# Shaping a nanobody against an excisionase family protein

The nanobody covers a surface made of a short strand, neighboring loops and parts of several helices on its target, an excisionase family DNA-binding protein from Nitrospirota.

Target: MNLRVKDVAGLLSISQKTIYRMIKNETIPCFRVGGQWRFDRGEIVSWIEDTRDIPFHASTRKSSFVDEESISVSEFLRRGGIYYNVAANTKEDAISFCLALIKEEVPQMDIRRLFSAIMEREKLCSTAVGHGTAFPHPMPFKEFASRFSSIALCYLDKPIPFGALDNEDVNTLFFIFPRNERRYLRILAKLSRLLKDEEVIAAVKNFSPADNLYEVFARRETEIFRVAEK

Starting nanobody: QVQLVESGGGLVQPGGSLRLSCAASGFTFSSSLSSWVRQAPGEGFEWVSSITSGGSTHDGDSAKGRFTTSRDDAKNTLYLQMSNLQPEDTGVYYCATPTNPGKPNGEWSWGQGTQVTVSS

The two are predicted to dock like this:
């Protein structure tokens, strides 16, 4: 999916005015579709790495390795927050209402595009993995990078149909907002491992207060992954 | 404006039973998630159980099989039926609810608690 000026401005954490200046000066790789400026995400990522000064690029490479080692589900959950009593009767409303709440606390998302992409992904097969839990996410993920990785946990006020393979209605939604696609896969793997832990599962399934959830995730993440650092 | 008042605590022998109640004003239990939480002497808070606005219950490991959470919507009252109580169940028991669901983490309102003491 091609990026718009707004998407690139979000990715680079700069104003749209600055992006238009870079286009005018021919210093950013871009192209036009129907009179609108578009950007290939892969080209933009490569361009960032190539156009940064050499000391920064060296630091970015070391930071890239540190970023892989520093993925923290519990930290990301604190950034995204935990939302209770989300009133929804359908999958579409649940995703839409949750994204609206999350947007107020996790800036720089194009909620309309994200919602549409999540719904397109859900048409392929449900992200409800069982036991009343779903992981709505867009595909391809790379067009929806977040400035800072985060996880939001949303509890619905009642279980709703979600097309789950186990035929159970869903009341628990995890939204992952990664900085890039590689981090998404790493976050999902860590989150999935934590959700197999008896204490974490119990706290999540029991609609525990937010402080209890944060404590359990933090403690169990430290214990489970201290030996498996890779 | 939300007020939660727990009652029904007391002294009981090991193996005994108690029924805790939580009366609410300023909100309706059928419109929100509600939880039972306890604090043992010198310890942190332990989540015990929750009931959703729709009436589904979710029990913690310590409550599983011994405690039953229920709600009487006509009385706007939350209940915790405790059986086979043991000394480790001693503590202050609170009811709590997230009263602002539009904000992250909610804004949890808590009652003042009721003391449960299990001692021979």
């Amino acid at each position: 999916m091609n990026l718009r000026v707004k998407d690139v401005a979000g990715l680079l954490s700069i104003s749209q005015k600055t992006i238009y200046r870079m286009i005018k000066n021919e210093t950013i790789p871009c192209f036009r579709v129907g009179g609108q400026w578009r950007f290939d995400r892969g080209e933009i990522v490569s361009w960032i790495e190539d156009t940064r000064d050499i000391p920064f690029h060296a630091s970015t490479r070391k930071s890239s390795f540190v970023d892989e080692e520093s993925i923290s589900v519990s930290e990301f959950l604190r950034r995204g927050g935990i939302y209770y009593n989300v009133a929804a009767n359908t999958k579409e409303d649940a995703i839409s209402f949750c994204l609206a709440l999350i947007k107020e606390e996790v800036p720089q998302m194009d909620i309309r595009r994200l919602f549409s992409a999540i719904m397109e992904r859900e048409k392929l097969c449900s992200t409800a993995v069982g036991h009343g839990t779903a992981f709505p996410h867009p595909m391809p993920f790379k067009e929806f990078a977040s400035r800072f990785s985060s996880i939001a946990l949303c509890y619905l006020d009642k279980p709703i149909p979600f097309g789950a393979l186990d035929n159970e209605d869903v009341n628990t939604l995890f939204f992952i907002f990664p900085r890039n696609e590689r981090r998404y896969l790493r976050i999902l793997a860590k989150l999935s491992r934590l959700l197999k832990d008896e204490e974490v599962i119990a706290a999540v399934k029991n609609f525990s207060p937010a402080d209890n959830l944060y404590e359990v995730f933090a403690r169990r993440e430290t214990e489970i992954f201290r030996v498996a650092e890779k | 404006q939300v007020q939660l008042v727990e009652s029904g605590g007391g002294l009981v022998q090991p193996g005994g039973s108690l029924r805790l109640s939580c009366a609410a004003s300023g909100f309706t239990f059928s419109s929100s998630l509600s939880s039972w939480v306890r604090q043992a002497p010198g310890e942190g808070f332990e989540w015990v159980s929750s009931i959703t606005s729709g009436g589904s219950t979710h029990d913690g490991d310590s409550a599983k099989g011994r405690f039953t959470t229920s709600r009487d919507d006509a009385k706007n009252t939350l209940y915790l039926q405790m059986s086979n109580l043991q000394p480790e169940d001693t503590g202050v028991y609170y009811c709590a609810t997230p009263t602002n669901p539009g904000k992250p983490n909610g804004e949890w309102s808590w009652g003042q608690g009721t003391q449960v003491t299990v001692s021979s």

Numbering is sequential along each chain and follows no antibody scheme. Every structure and effect on binding here comes from computation, not experiment. Each variant makes one substitution in the incumbent, the best binder so far.

## CDR3 at the target's strand

Problem: Binder Trp108 rests against target Tyr84 and Pro209. What does tyrosine in place of Trp108 do?

Solution: Predicted affinity decreases, and no reliable pose emerges. The smaller ring may cover this hydrophobic patch less well.

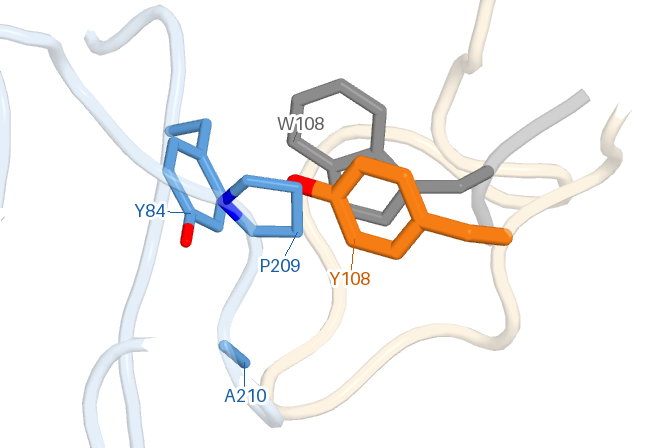
Tyrosine (orange) in place of Trp108 (gray), with target Tyr84, Pro209 and Ala210 (blue). Dashes in these pictures mark polar contacts in a single prediction; the text follows the consensus of the predictions, so the two can differ.

Problem: Binder Asn105 hydrogen-bonds to the target's Ile82 backbone and Tyr214, and packs against Ala210 and Tyr214. How does phenylalanine in place of Asn105 fare?

Solution: It comes out behind in the prediction. Its placement is uncertain, but phenylalanine's inability to make side-chain hydrogen bonds probably matters.

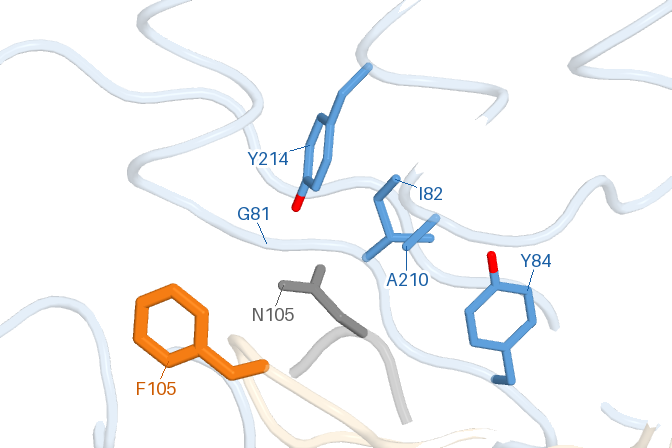
Phenylalanine in place of Asn105, overlaid on the earlier pose, with target Ile82 and Tyr214.

## The bases of CDR1 and CDR2

Problem: Binder Ser35 has no lasting target contact. What about aspartate in place of Ser35?

Solution: This is computed to be unfavorable. With no dependable pose, contacts cannot explain why.

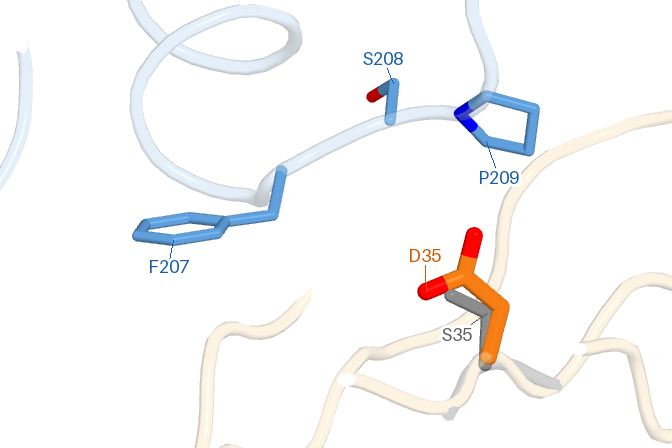
Aspartate in place of Ser35, overlaid on the earlier pose, with target Phe207 and Pro209.

Problem: Binder Ser50 hydrogen-bonds to the backbone of target Asn206. What follows from glutamine in place of Ser50?

Solution: The variant is a poorer predicted binder, with an unsettled pose. Glutamine may be too long to preserve that bond.

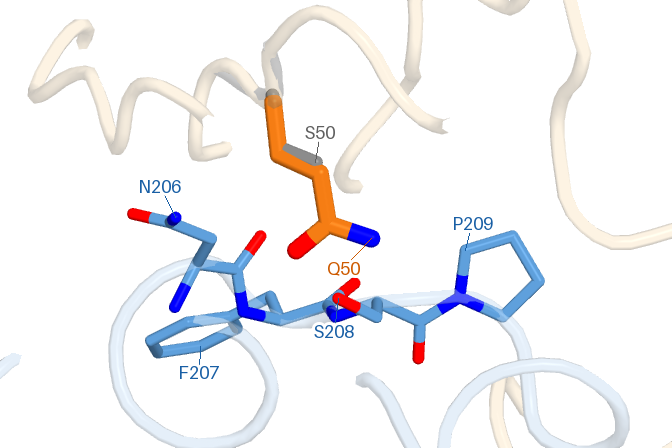
Glutamine in place of Ser50, overlaid on the earlier pose, with target Asn206 and Phe207.

## The middle of CDR3

Problem: Binder Gly106 only grazes target Ile82 and Tyr84. What does serine in place of Gly106 change?

Solution: It is predicted to be harmless, though its pose is uncertain. The starting design remains the incumbent.

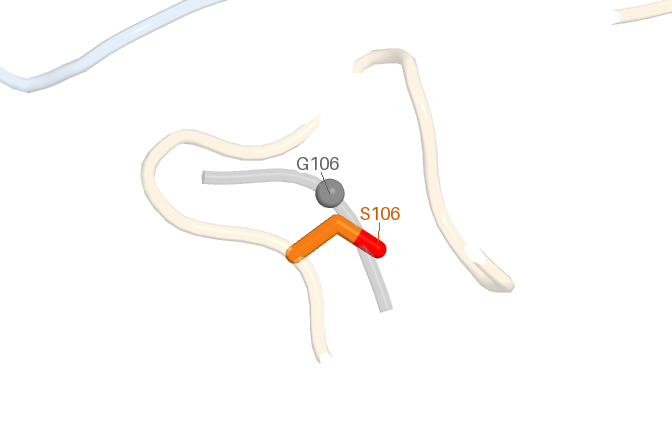
Serine in place of Gly106, with no target residue near enough to draw.

Problem: Binder Pro104 lies against target Tyr83 and Glu105. How does arginine in place of Pro104 compare?

Solution: Predicted affinity increases, and this becomes the incumbent. Arginine hydrogen-bonds to the target's Arg78 and Arg79 backbones, packs against Gly81 and Tyr83, and forms a salt bridge with Glu105. Binder Ser31 and Pro101 gain contacts with target Asn85 and Tyr84, respectively. Arginine's reach and charge plausibly help in this setting.

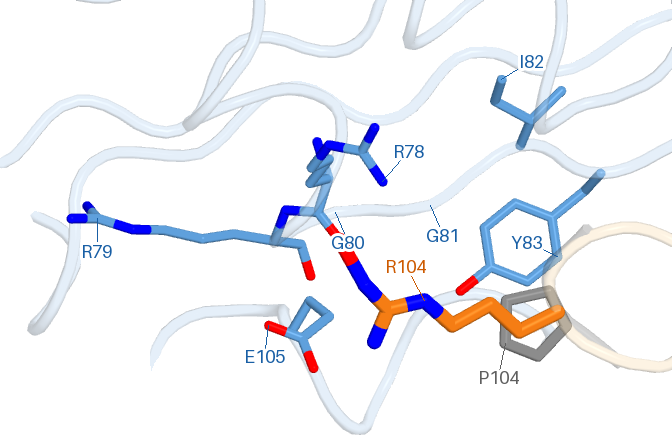
Arginine in place of Pro104, with target Arg78, Arg79, Tyr83 and Glu105.

## Across CDR2 and CDR3

Problem: Binder Ser53 brushes target Asp157. What happens with glutamate in place of Ser53?

Solution: It is predicted to be harmful. Although binder Trp110 gains contact with target Pro209, the glutamate sits near target Asp157, and the like charges probably repel.

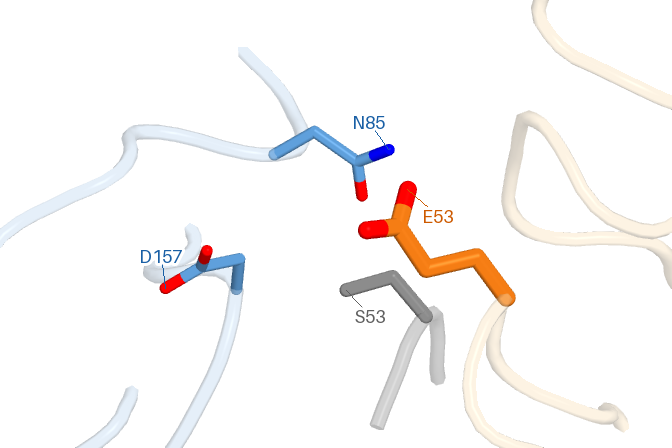
Glutamate in place of Ser53, with target Asn85 and Asp157.

Problem: Binder Gly106 still skims target Ile82 and Tyr84. What about valine in place of Gly106?

Solution: Predicted affinity decreases sharply, with no trustworthy pose. Since serine is tolerated, valine's branched bulk may crowd or strain the loop.

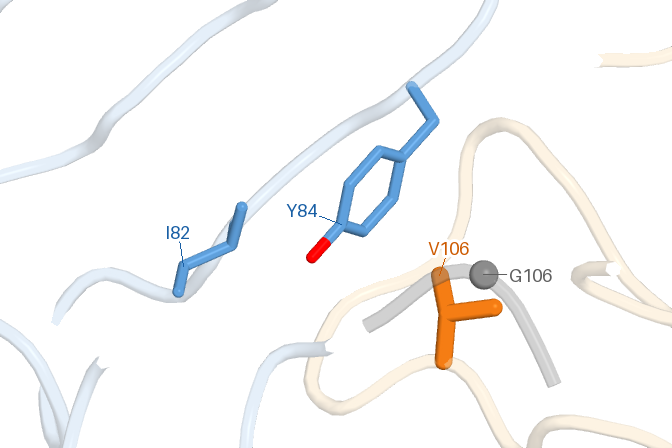
Valine in place of Gly106, with target Ile82 and Tyr84.

Problem: Binder Asn105 links target Ile82 and Tyr214 through hydrogen bonds. How does serine in place of Asn105 fare?

Solution: It comes out far behind in the prediction and cannot be placed reliably. Together with phenylalanine, it suggests that the site needs asparagine's particular length and amide group.

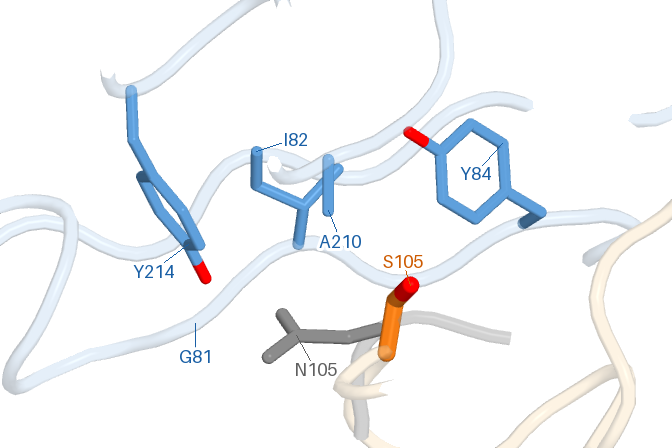
Serine in place of Asn105, with target Ile82, Ala210 and Tyr214.

Problem: Binder Thr52 touches target Phe207. What does tryptophan in place of Thr52 do?

Solution: Predicted affinity is essentially unchanged, so the incumbent stays. The ring contacts target Asp157, Lys158, Pro159, Asn171 and Phe207, while binder Ser50 and Ser53 also gain contacts. However, binder Ser31 loses its bond to target Asn85, and binder Pro101 its packing against target Tyr84. Gains and losses may cancel.

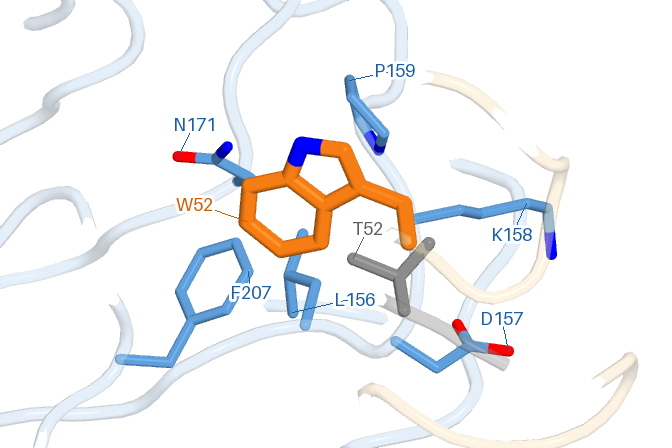
Tryptophan in place of Thr52, with target Asp157, Lys158, Pro159 and Phe207.

Problem: Binder Arg104 bonds to the target's Arg78 and Arg79 backbones and pairs with Glu105. What follows from aspartate in place of Arg104?

Solution: This is computed to be strongly unfavorable. No pose is dependable, but an acid would probably be repelled by target Glu105 and the backbone carbonyls.

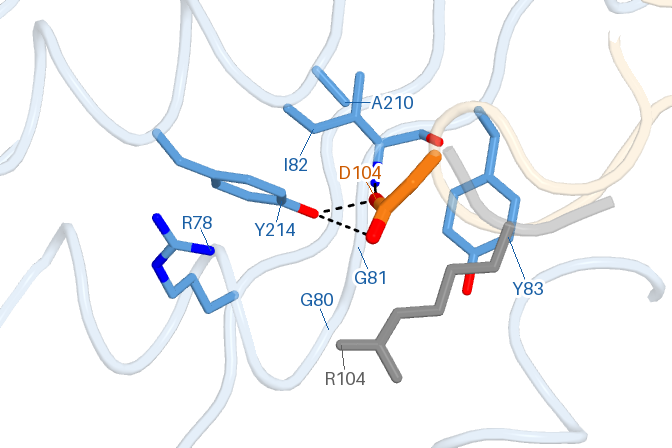
Aspartate in place of Arg104, with target Arg78, Gly81 and Tyr83.

Problem: Binder Arg104 also lies along target Gly81 and Tyr83. What about the longer acid, glutamate, in place of Arg104?

Solution: It too is a much poorer predicted binder with an unresolved pose, which points to charge more than length.

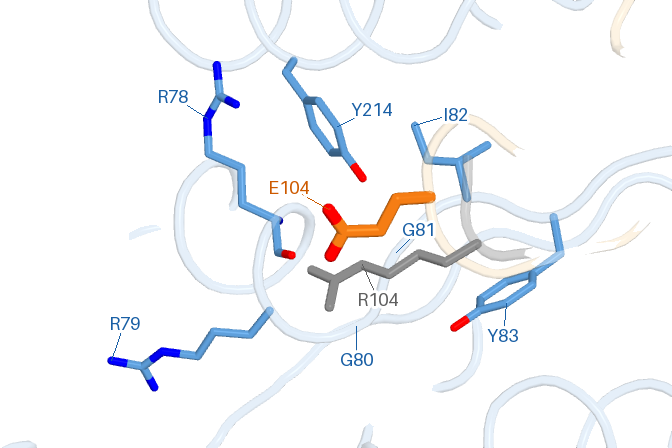
Glutamate in place of Arg104, overlaid on the earlier pose, with target Arg78, Arg79 and Tyr83.

## The tip of CDR2

Problem: Binder Ser56 makes no consistent target contact. What happens with tyrosine in place of Ser56?

Solution: Predicted affinity increases greatly, making this the incumbent. Tyrosine packs against target Lys158 and Pro159, and the backbone of binder Ser53 gains a hydrogen bond to target Asn85. Proline's ring and lysine's hydrocarbon stem likely suit a broad aromatic face.

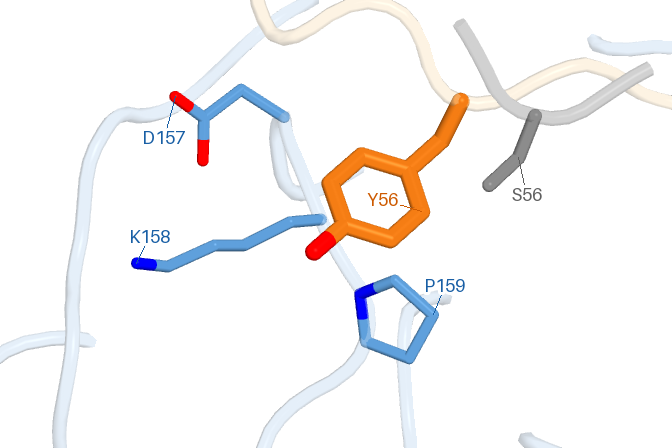
Tyrosine in place of Ser56, with target Asp157, Lys158 and Pro159.

Problem: Binder Tyr56 now covers target Lys158 and Pro159. How does isoleucine in place of Tyr56 compare?

Solution: It is predicted to be very harmful. Isoleucine keeps no steady contact, binder Thr52 lets go of target Asp157, and binder Ser53 loses its backbone bond to target Asn85. Tyrosine may help seat the whole loop.

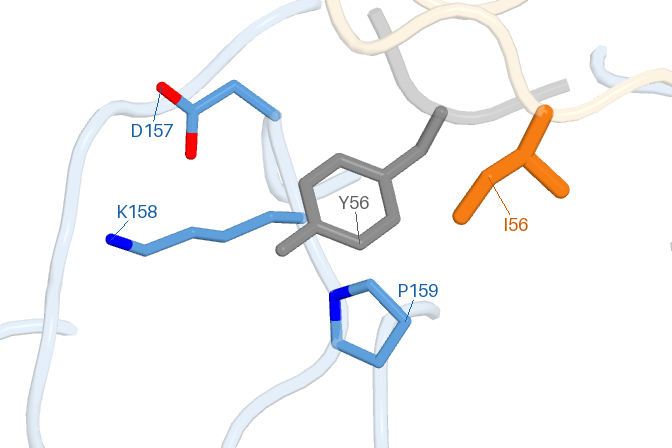
Isoleucine in place of Tyr56, with target Asp157, Lys158 and Pro159.

Problem: Binder Gly54 scarcely reaches target Asp157. What does serine in place of Gly54 change?

Solution: It comes out ahead in the prediction and is carried forward. Serine hydrogen-bonds to the target's Asp157 backbone and packs against Asp157 and Lys158. Binder Ser53 also bonds to target Asp157, while binder Pro101 loses contact with target Asn85. The added hydrogen bonds probably secure CDR2.

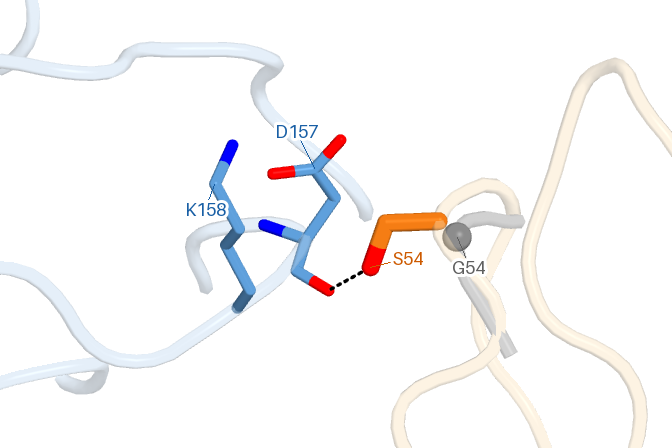
Serine in place of Gly54, with target Asp157 and Lys158.

## The two flanks of the interface

Problem: In this incumbent, binder Arg104 bonds to the target's Arg78 and Arg79 backbones and touches Gly81, Tyr83 and Glu105. What about proline back in place of Arg104?

Solution: The prediction is about level, and arginine stays. Proline touches only target Tyr83 and Glu105, and binder Thr52 and Pro101 lose contacts, so the tie is not fully explained. Arginine may matter less here, where it lacks its earlier salt bridge.

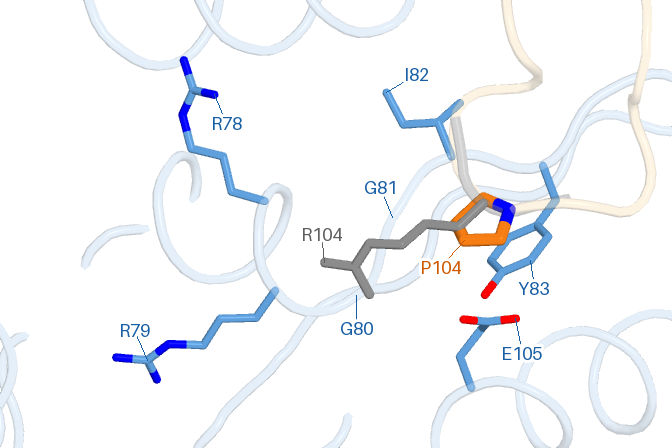
Proline in place of Arg104, with target Arg78, Arg79, Tyr83 and Glu105.

Problem: Binder Tyr56 now meets target Lys158, Pro159 and Phe207. How does leucine in place of Tyr56 fare?

Solution: Predicted affinity decreases steeply. Leucine reaches only target Pro159. Despite some gains elsewhere, binder Ser50 and Thr52 lose target Phe207, and binder Ser53 loses its backbone bond to target Asn85. As with isoleucine, hydrophobicity alone seems insufficient.

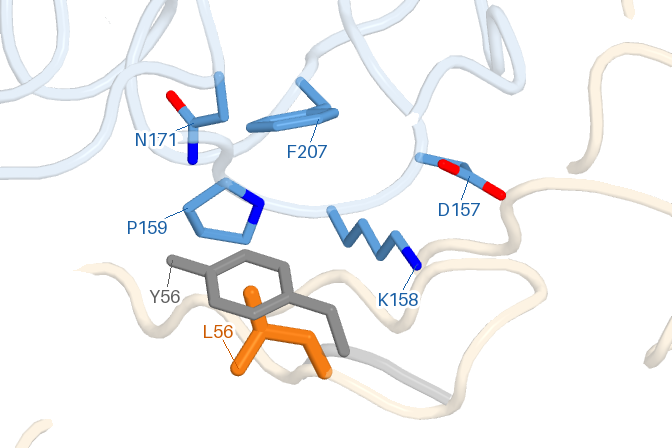
Leucine in place of Tyr56, with target Lys158, Pro159 and Phe207.

## The whole interface

The best design carries serine in place of Gly54, tyrosine in place of Ser56 and arginine in place of Pro104. It is a far better predicted binder than the start, with a confidently modelled interface.

Final nanobody: QVQLVESGGGLVQPGGSLRLSCAASGFTFSSSLSSWVRQAPGEGFEWVSSITSSGYTHDGDSAKGRFTTSRDDAKNTLYLQMSNLQPEDTGVYYCATPTNPGKRNGEWSWGQGTQVTVSS

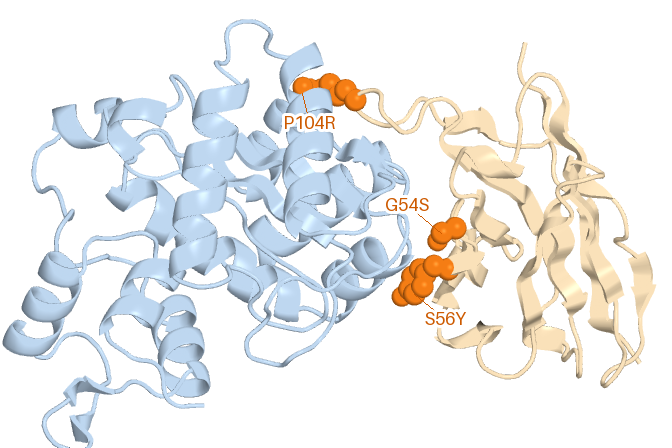
The final complex, with the target pale blue, the binder pale orange and the substituted side chains as orange spheres.

In CDR2, the predictions favor tyrosine at binder position 56, against target Lys158, Pro159 and Phe207. They also favor small hydroxyl side chains at binder positions 53 and 54, beside target Asp157, and at 50, beside target Asn206. In CDR3, they favor binder Asn105 for bonding to target Ile82 and Tyr214, and binder Trp108 for covering target Tyr84 and Pro209. Arginine suits binder position 104, though proline does about as well once Ser54 and Tyr56 are present.

On the binder, the predictions argue against acids at 35, 53 and 104, glutamine at 50, isoleucine or leucine at 56, phenylalanine or serine at 105, valine at 106 and tyrosine at 108.